User: The target is 7,8-dihydroneopterin aldolase from Rhodospirillales.

Target sequence: MVARGGARGARGVNDAPDAEGRRRLVFVRGLALQARLGVHPHEKAAPQRVVIGVELAVQDDAAPFSIGADDFRRVVDYERVVKAARAVAASGHTLLVETLAERIAEAALADPRVLRARITVEKPDAFPDAASVGVVIERIRPE

Starting minibinder: MELVKVTVDDDEDDYTVTAEFRDPETGESVSVFMIIPKDKGFDPDDDDRVIRMARRIFRVLMGI

The predicted pose of the binder on its target:
């Protein structure tokens, strides 16, 4: 089935905070890296540009009146997710874009406050007739 | 993996084709997408070509 729409939702599912304010969204967008990625011989010969997006739904037990003590214990560590993405991209050759996205999602879900991780990996240079191609995966913490 | 949904979004300068594939045994999903400039002659209303494109993108990105 093919659905058509004018809305800008192609890269993401809406992951708005719930009505009780117990969740918030945390994101990194446009993380550009060079990575050895792909199954084709020309991809194995040289790194290519990838663009990574991460969107996390995070539990925030301190809402609604958690007025901002700057308390490290309440903050999901974006640096850990970015570091994981860079480490995967810098590792040897990764064959599948899905594998890169899955490893990033795994790193994000290592924080028990992260309930859902959506990872986007784009290969903007992969197809001459496209501005970009990519994958999106979503992983949800088991209950 | 089975193709469960294809969406074509129409922006000012591009079409975005998004295709969701799902593993029927695990329920896990992967979406693939392609952003296509409108000056490339892509016909967003040609459903058969859109679906073939979605399967091609999936095979290339997922190594199948």
């Amino acid at each position: 089935m093919v659905a058509r729409g004018g809305a800008r939702g192609a890269r993401g599912v809406n992951d708005a905070p719930d009505a009780e304010g117990r969740r918030r969204l945390v994101f990194v967008r446009g993380l550009a890296l060079q990575a050895r990625l792909g199954v084709h011989p020309h991809e194995k010969a040289a790194p290519q540009r990838v663009v990574i997006g991460v969107e996390l739904a995070v539990q925030d037990d301190a809402a609604p009146f958690s007025i901002g003590a700057d308390d490290f214990r309440r903050v999901v560590d974006y640096e850990r997710v970015v570091k994981a993405a860079r480490a995967v991209a810098a590792s040897g050759h990764t064959l599948l874009v899905e594998t890169l996205a899955e490893r990033i999602a795994e790193a994000a879900l290592a924080d028990p406050r992260v309930l859902r991780a959506r990872i986007t990996v784009e290969k903007p240079d992969a197809f001459p007739d496209a501005a970009s191609v990519g994958v999106v995966i979503e992983r949800i913490r088991p209950e | 993996m089975e193709l469960v949904k294809v969406t074509v979004d129409d922006d000012e300068d591009d079409y975005t084709v998004t295709a969701e594939f799902r593993d029927p045994e695990t329920g896990e999903s992967v979406s693939v997408f392609m952003i296509i400039p409108k000056d490339k002659g892509f016909d967003p209303d040609d459903d058969d070509r859109v679906i073939r494109m979605a399967r091609r993108i999936f095979r290339v990105l997922m190594g199948i």

All structures and outcomes here are computed, not measured, with each effect drawn from a comparison of predicted interfaces.

What happens if the binder changes T to I at position 7 and V to A at position 60?

Reply: Predicted binding is improved, and this variant becomes the parent. On the binder's first strand, T7 only grazes the target's A3, whereas I7 rests against the target's A7, R8 and G9. A larger nonpolar side chain plausibly suits that loop. In the helix, binder A60 keeps the contact V60 has with target F127. Elsewhere, the binder's second strand gains contacts with target G9, A10 and R11, while its third loses some with V136, I137 and R139. Neither mutation can be credited alone.

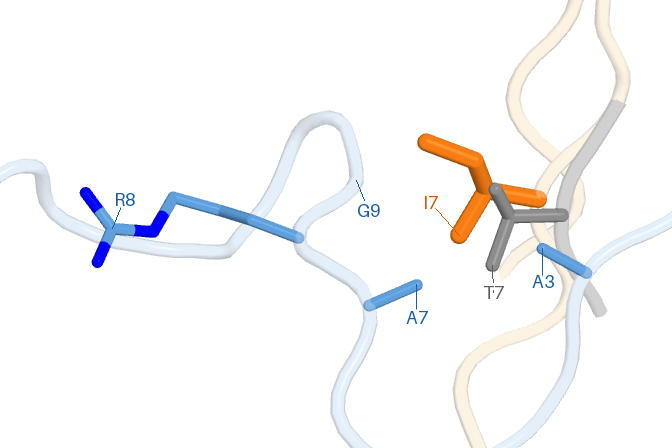
T to I at position 7 with target A3, A7, R8 and G9; close-ups show the old side chain in gray, the new one in orange and target residues in blue. These views use one predicted model apiece and draw its polar contacts as dashes; a bond that most other predictions lack is treated as absent in the text.

User: What about V to R at position 8 with F to A at position 33?

Reply: The pair is predicted to be strongly deleterious, so the parent stays. Binder V8 makes a backbone hydrogen bond to target A3. Binder F33, on the third strand, bonds to the backbone of target G134 and lies against A10, T120, E122, G134 and V135. The variant cannot be placed reliably on the target. Removing the ring probably costs much packing, though the new arginine may also contribute.

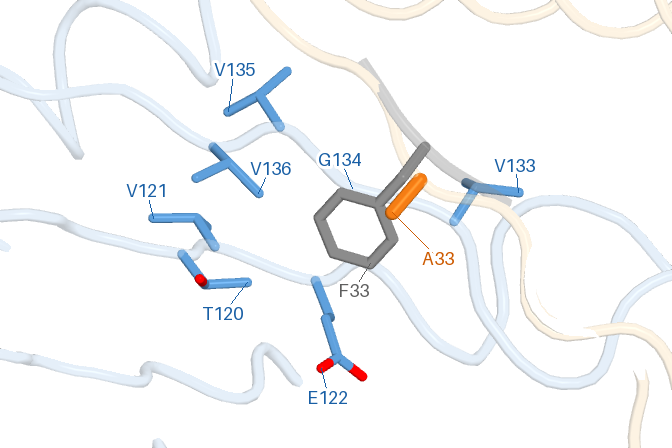
F to A at position 33, with target T120 to E122 and V133 to V136.

User: And L to I at position 61?

Reply: Predicted binding is essentially unchanged, and the parent keeps L61. This binder helix residue touches target K123 and G134 as leucine, and V133 and G134 as isoleucine. The equally sized hydrophobic side chains seem to trade one contact for another.

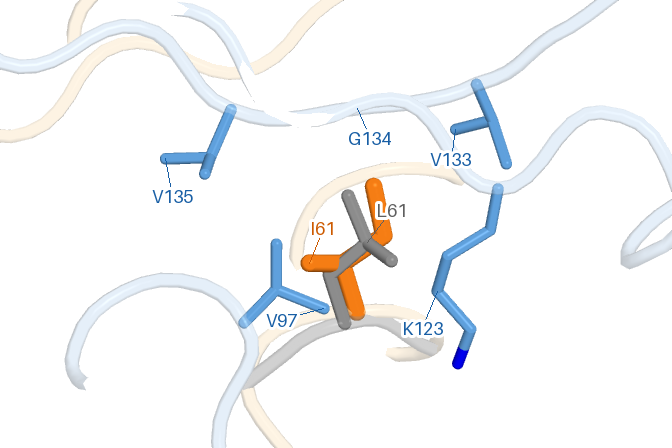
L to I at position 61, with target V97, K123, V133, G134 and V135.

User: How does T to S at position 16 fare with V to N at position 32?

Reply: The modelled interaction gets weaker, and both mutations are dropped. In the parent, binder T16 leans on target R11, and binder V32 brushes target G134 and V135. The variant has no dependable docked structure to inspect. Both mutations replace beta-branched residues, which favor strands, so a less stable binder sheet is one possible cause.

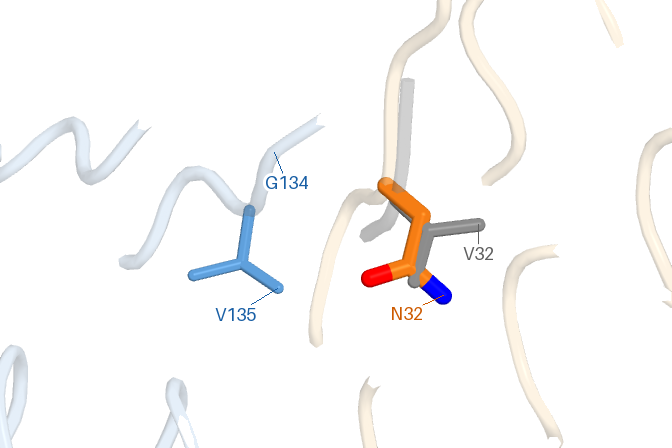
V to N at position 32, with target G134 and V135.

User: What comes of D to N at position 14 and I to P at position 36?

Reply: Predicted binding is sharply reduced, so neither is kept. Binder D14 forms a salt bridge with target R11, which neutral asparagine cannot do. Binder I36 hardly reaches target D129, but proline could distort the backbone beside binder I35, which pairs with the target's strand. The variant's placement is too uncertain to favor either explanation.

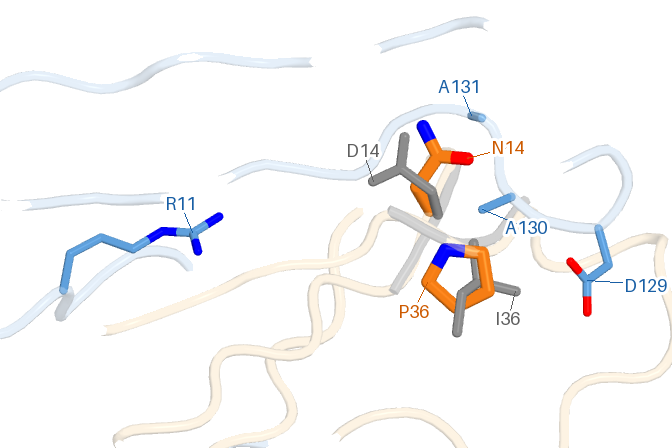
I to P at position 36 and D to N at position 14, with target R11, D129, A130 and A131.

User: Take E to V at position 20 and E to R at position 28.

Reply: The modelled interaction gets stronger, making this the new parent. Neither binder glutamate has a lasting target contact, nor does the new V20. Binder R28, on the third strand, forms salt bridges with E98 and E102 on a target helix. Binder F33 also gains contact with target V136, and binder L61 with target V133 and V135. Matching the acidic patch is a plausible cause, although the two mutations are not separated.

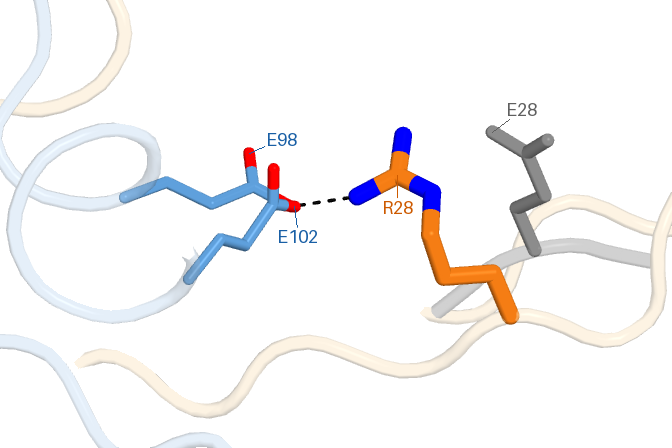
E to R at position 28, with target E98 and E102.

User: What do K to R at position 5 and D to M at position 47 do?

Reply: They are predicted to be deleterious, and the parent stands. Binder residue 5 only skims target M1 in either form. In the binder's helix, M47 still touches target V2 but loses the salt bridge D47 makes with target R4. Binder I7 also loses its contacts, while binder I57 gains target F127 and V133. The missing charge may loosen the hold on the target's N-terminal stretch.

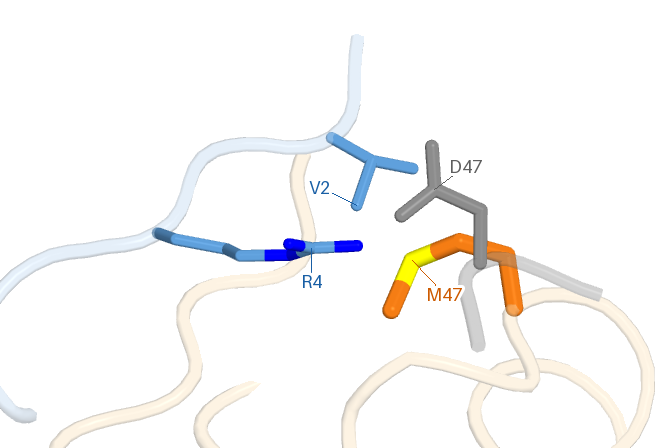
D to M at position 47, with target V2 and R4.

User: How about S to E at position 29 with M to I at position 53?

Reply: Predicted binding is improved, and both mutations pass into the parent. Binder S29 has no persistent target partner, whereas E29 makes a hydrogen bond through its backbone to target R139. Binder residue 53, in the helix, stays clear of the target either way. The new bond may help, but it does not involve the glutamate's charge, and an effect within the binder is also possible.

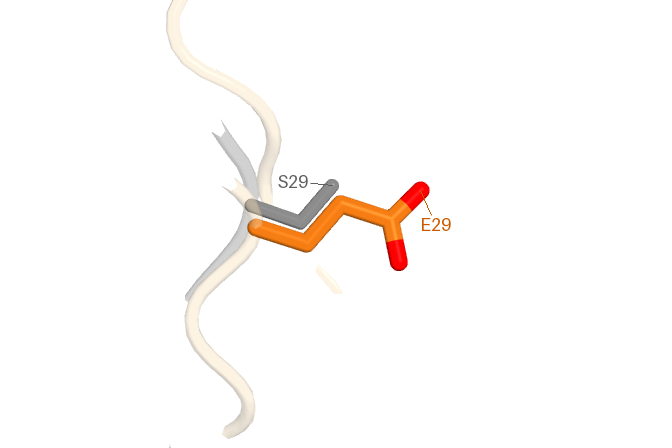
S to E at position 29, with no target residue near enough to draw.

User: And V to I at position 4 with I to V at position 51?

Reply: This variant is predicted to be neutral and is not adopted. Binder V4 scarcely meets target M1, and I4 has no consistent contact. Binder I51 sits against target V2, which the shorter V51 only grazes. That bit of packing appears dispensable in this combination.

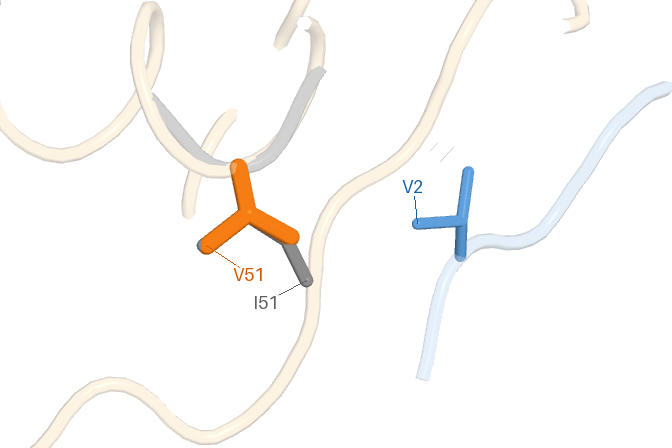
I to V at position 51, with target V2.

User: What does F to H at position 33 do?

Reply: The modelled interaction gets much weaker, so F33 stays. The binder's phenylalanine covers target A10, T120, E122 and V133 through V136, and with histidine no reliable complex emerges. Because this mutation comes alone, it shows that position 33 matters. Histidine is aromatic but smaller and more polar, suggesting that this largely nonpolar surface needs a big hydrophobic ring.

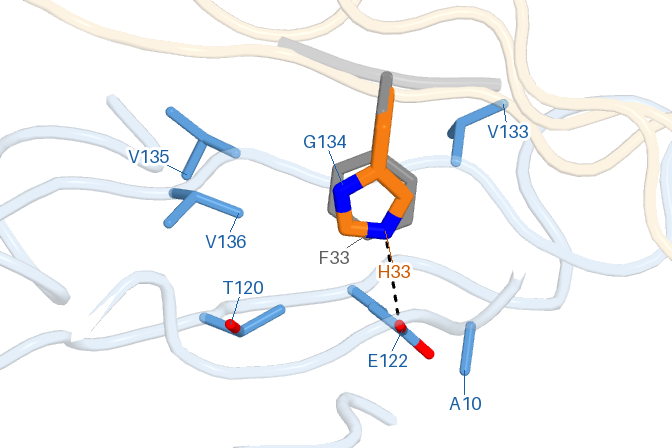
F to H at position 33, with target A10, T120, E122 and V133 to V136.

User: What about I to Q at position 64?

Reply: The mutation is predicted to be beneficial and joins the parent. The binder's C-terminal residue makes no steady contact in either form. Elsewhere, binder L61 gains target V97, and binder I7 loses target R8. A polar residue may suit the chain end better, but the contacts do not clearly explain the gain.

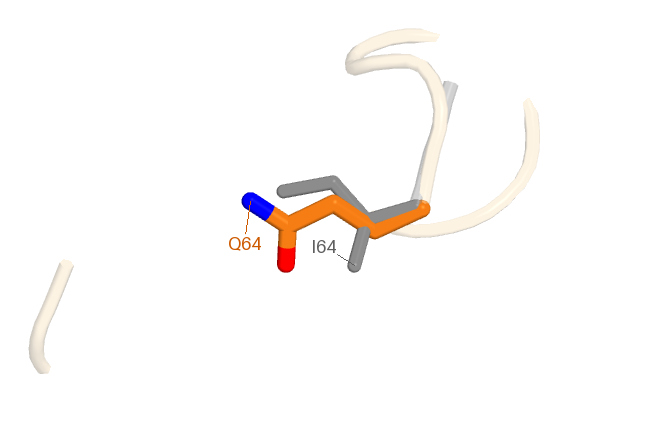
I to Q at position 64, with no target residue near enough to draw.

User: What follows from D to E at position 9 and S to D at position 31?

Reply: Predicted binding is reduced, and the parent is retained. Binder D9 lightly touches target A7, G9 and A10, while E9 settles against A7 and R8. Binder D31 keeps the backbone bond of S31 to target V136 and adds a salt bridge with target R11. Binder V8 gains a backbone bond to target G5, but binder I7, I35 and L61 lose target G9, S132 and V97, respectively. The lost packing may outweigh the new bonds.

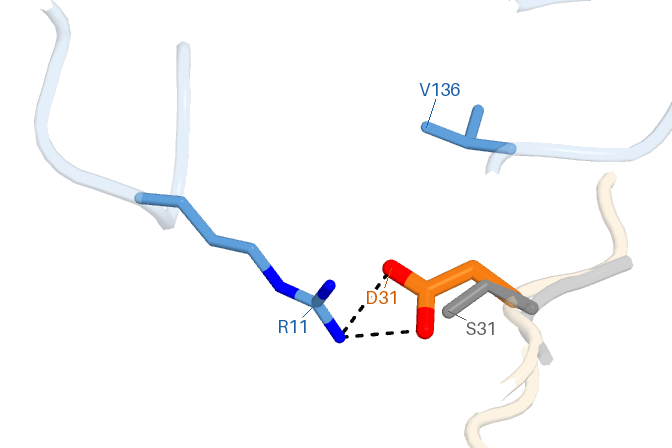
S to D at position 31, with target R11 and V136.

User: And D to E at position 9 with E to D at position 25?

Reply: Here predicted binding is about unchanged, so the parent stays. Binder E9 now lies against target G9 and hydrogen bonds to the backbone of A10 and R11, and binder I7 regains target R8. Binder residue 25, in a loop, has no stable contact either way. Since E9 is tolerated here, D31 is the likelier cause of the previous loss, despite its salt bridge.

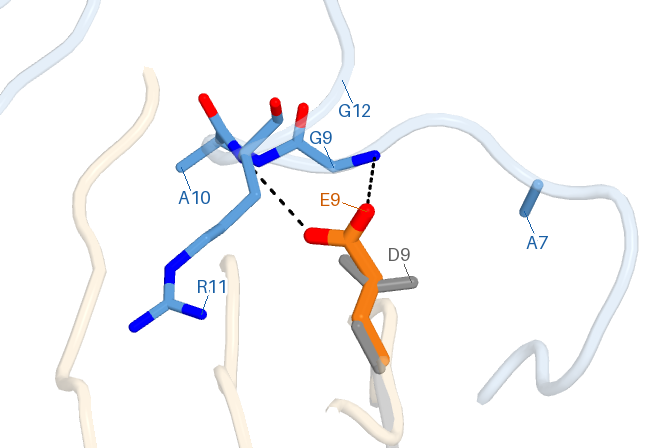
D to E at position 9, with target A7, G9, A10, R11 and G12.

User: How do R to Q at position 28 and I to L at position 35 turn out?

Reply: They are predicted to be highly deleterious and are discarded. In this parent, binder R28 forms a salt bridge with target E102 and rests on target R139 despite their like charges. Q28 loses the bridge and only brushes R139. Binder L35 keeps the backbone bonds of I35 to target A131 and S132 but stops packing against A131. Lost charge pairing, altered side-chain shape or both could be responsible.

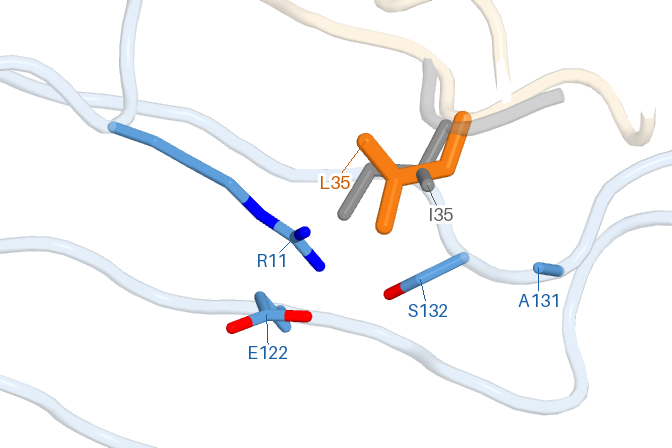
I to L at position 35, with target R11, E122, A131 and S132.

User: Consider F to M at position 33 with M to E at position 62.

Reply: The modelled interaction gets far weaker, and neither mutation is carried forward. Binder M33 keeps the backbone bond to target G134, but its packing shrinks to E122 and G134. Binder E62 still touches target E98, as M62 does, but now brings like charges together. Binder M34 also loses target F127. A flexible chain probably cannot replace the broad ring, and repulsion may add to the cost.

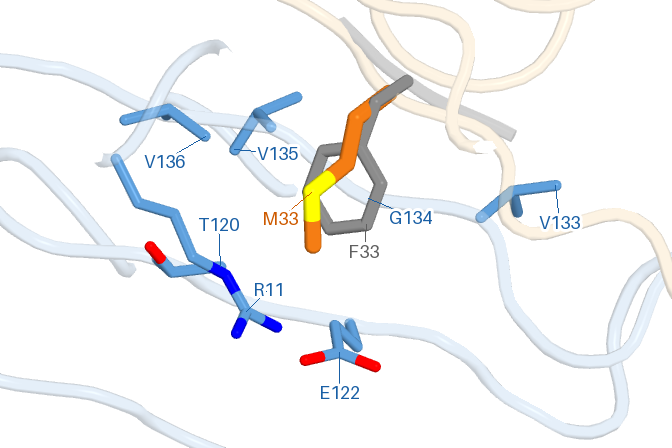
F to M at position 33, with target R11, T120, E122 and V133 to V136.

User: What is the effect of T to I at position 18?

Reply: Predicted binding is reduced, so threonine remains. On the binder's second strand, T18 touches target G9 and A10 and hydrogen bonds to the A10 backbone. I18 holds none of these contacts, and binder I7 loses target G9 too. Isoleucine has no hydroxyl, which suggests that this small polar anchor helps position the target's loop.

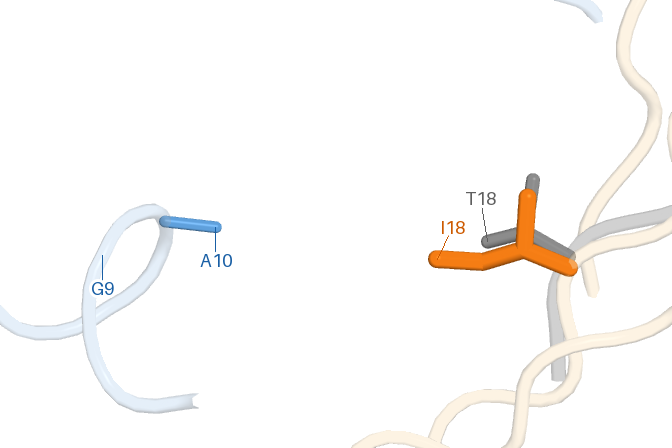
T to I at position 18, with target G9 and A10.

User: And I to L at position 7 with V to I at position 32?

Reply: A large drop in binding is predicted, and the parent is kept. Binder I7 lies against target A7 and G9, whereas L7 contacts A3 instead. Binder I32 presses on target V135, which V32 only skims, while binder L61 loses V135. These shifts suggest that shape matters as well as hydrophobicity, though neither mutation can be singled out.

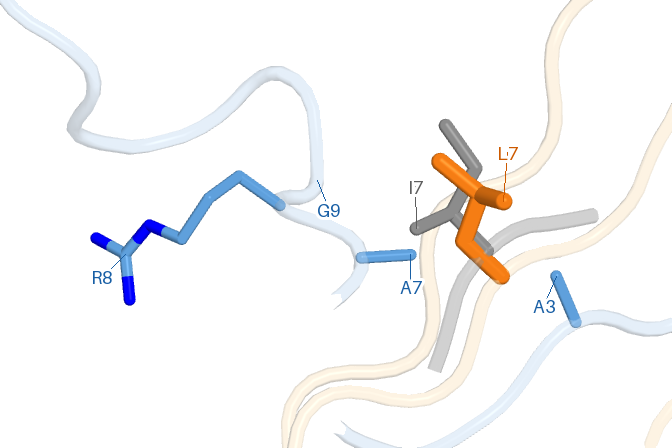
I to L at position 7, with target A3, A7, R8 and G9.

User: What about K to F at position 5 with D to Q at position 45?

Reply: The modelled interaction gets weaker, so both are left behind. Binder F5, like K5, hardly meets target M1. In a binder loop, Q45 still touches target R4 but lacks the salt bridge of D45. This echoes the loss with M47, although both variants also alter position 5.

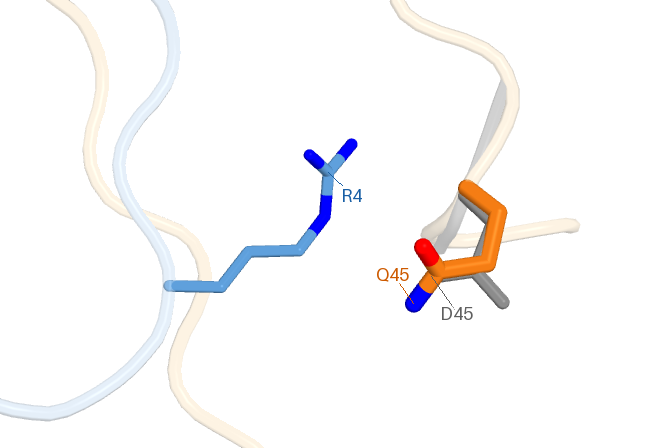
D to Q at position 45, with target R4.

User: And D to E at position 48?

Reply: It is predicted to be neutral, and the parent keeps D48. This binder helix position has no regular target contact in either form, and the charge is conserved.

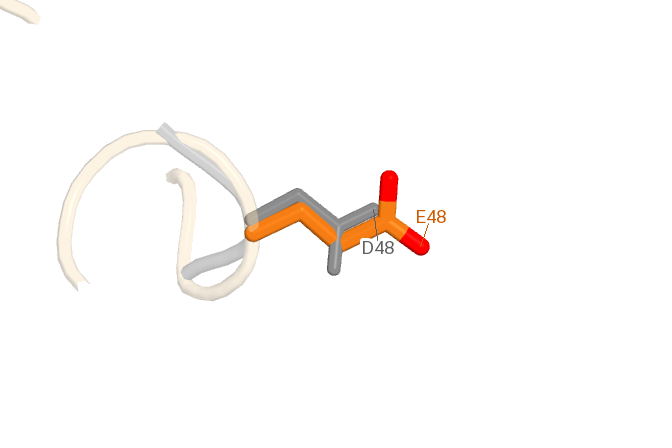
D to E at position 48, with no target residue near enough to draw.

User: Which design is best overall, and what does this target want?

Reply: The best is the current parent, whose predicted binding is greatly improved over the start, with a confidently modelled interface. It carries I7, V20, R28, E29, I53, A60 and Q64.

Final sequence: MELVKVIVDDDEDDYTVTAVFRDPETGREVSVFMIIPKDKGFDPDDDDRVIRIARRIFRALMGQ

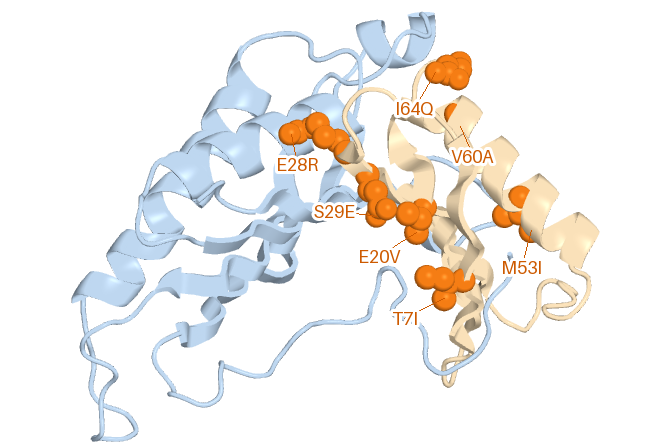
The final complex, with the target in pale blue, the binder in pale orange and side chains that differ from the start as orange spheres.

The predictions favor backbone pairing in two places: binder S31, F33 and I35 along target A131 to V136, and binder V6 and V8 along target M1 to A3. The clearest side-chain preferences are a large hydrophobic ring at binder position 33 and threonine's hydroxyl at 18. Paired mutations also point to isoleucine at 7 and 35, arginine at 28 facing target E102, and acids at 14 for target R11 and at 45 and 47 for target R4. Leucine and isoleucine both serve at binder position 61, and a polar residue is favored at 64.

The predictions argue against smaller, polar or flexible replacements for binder F33, and against isoleucine at 18. More tentatively, they disfavor removing those salt bridges, replacing binder V32, or placing aspartate at 31, proline at 36 or an acid at 62 beside target E98.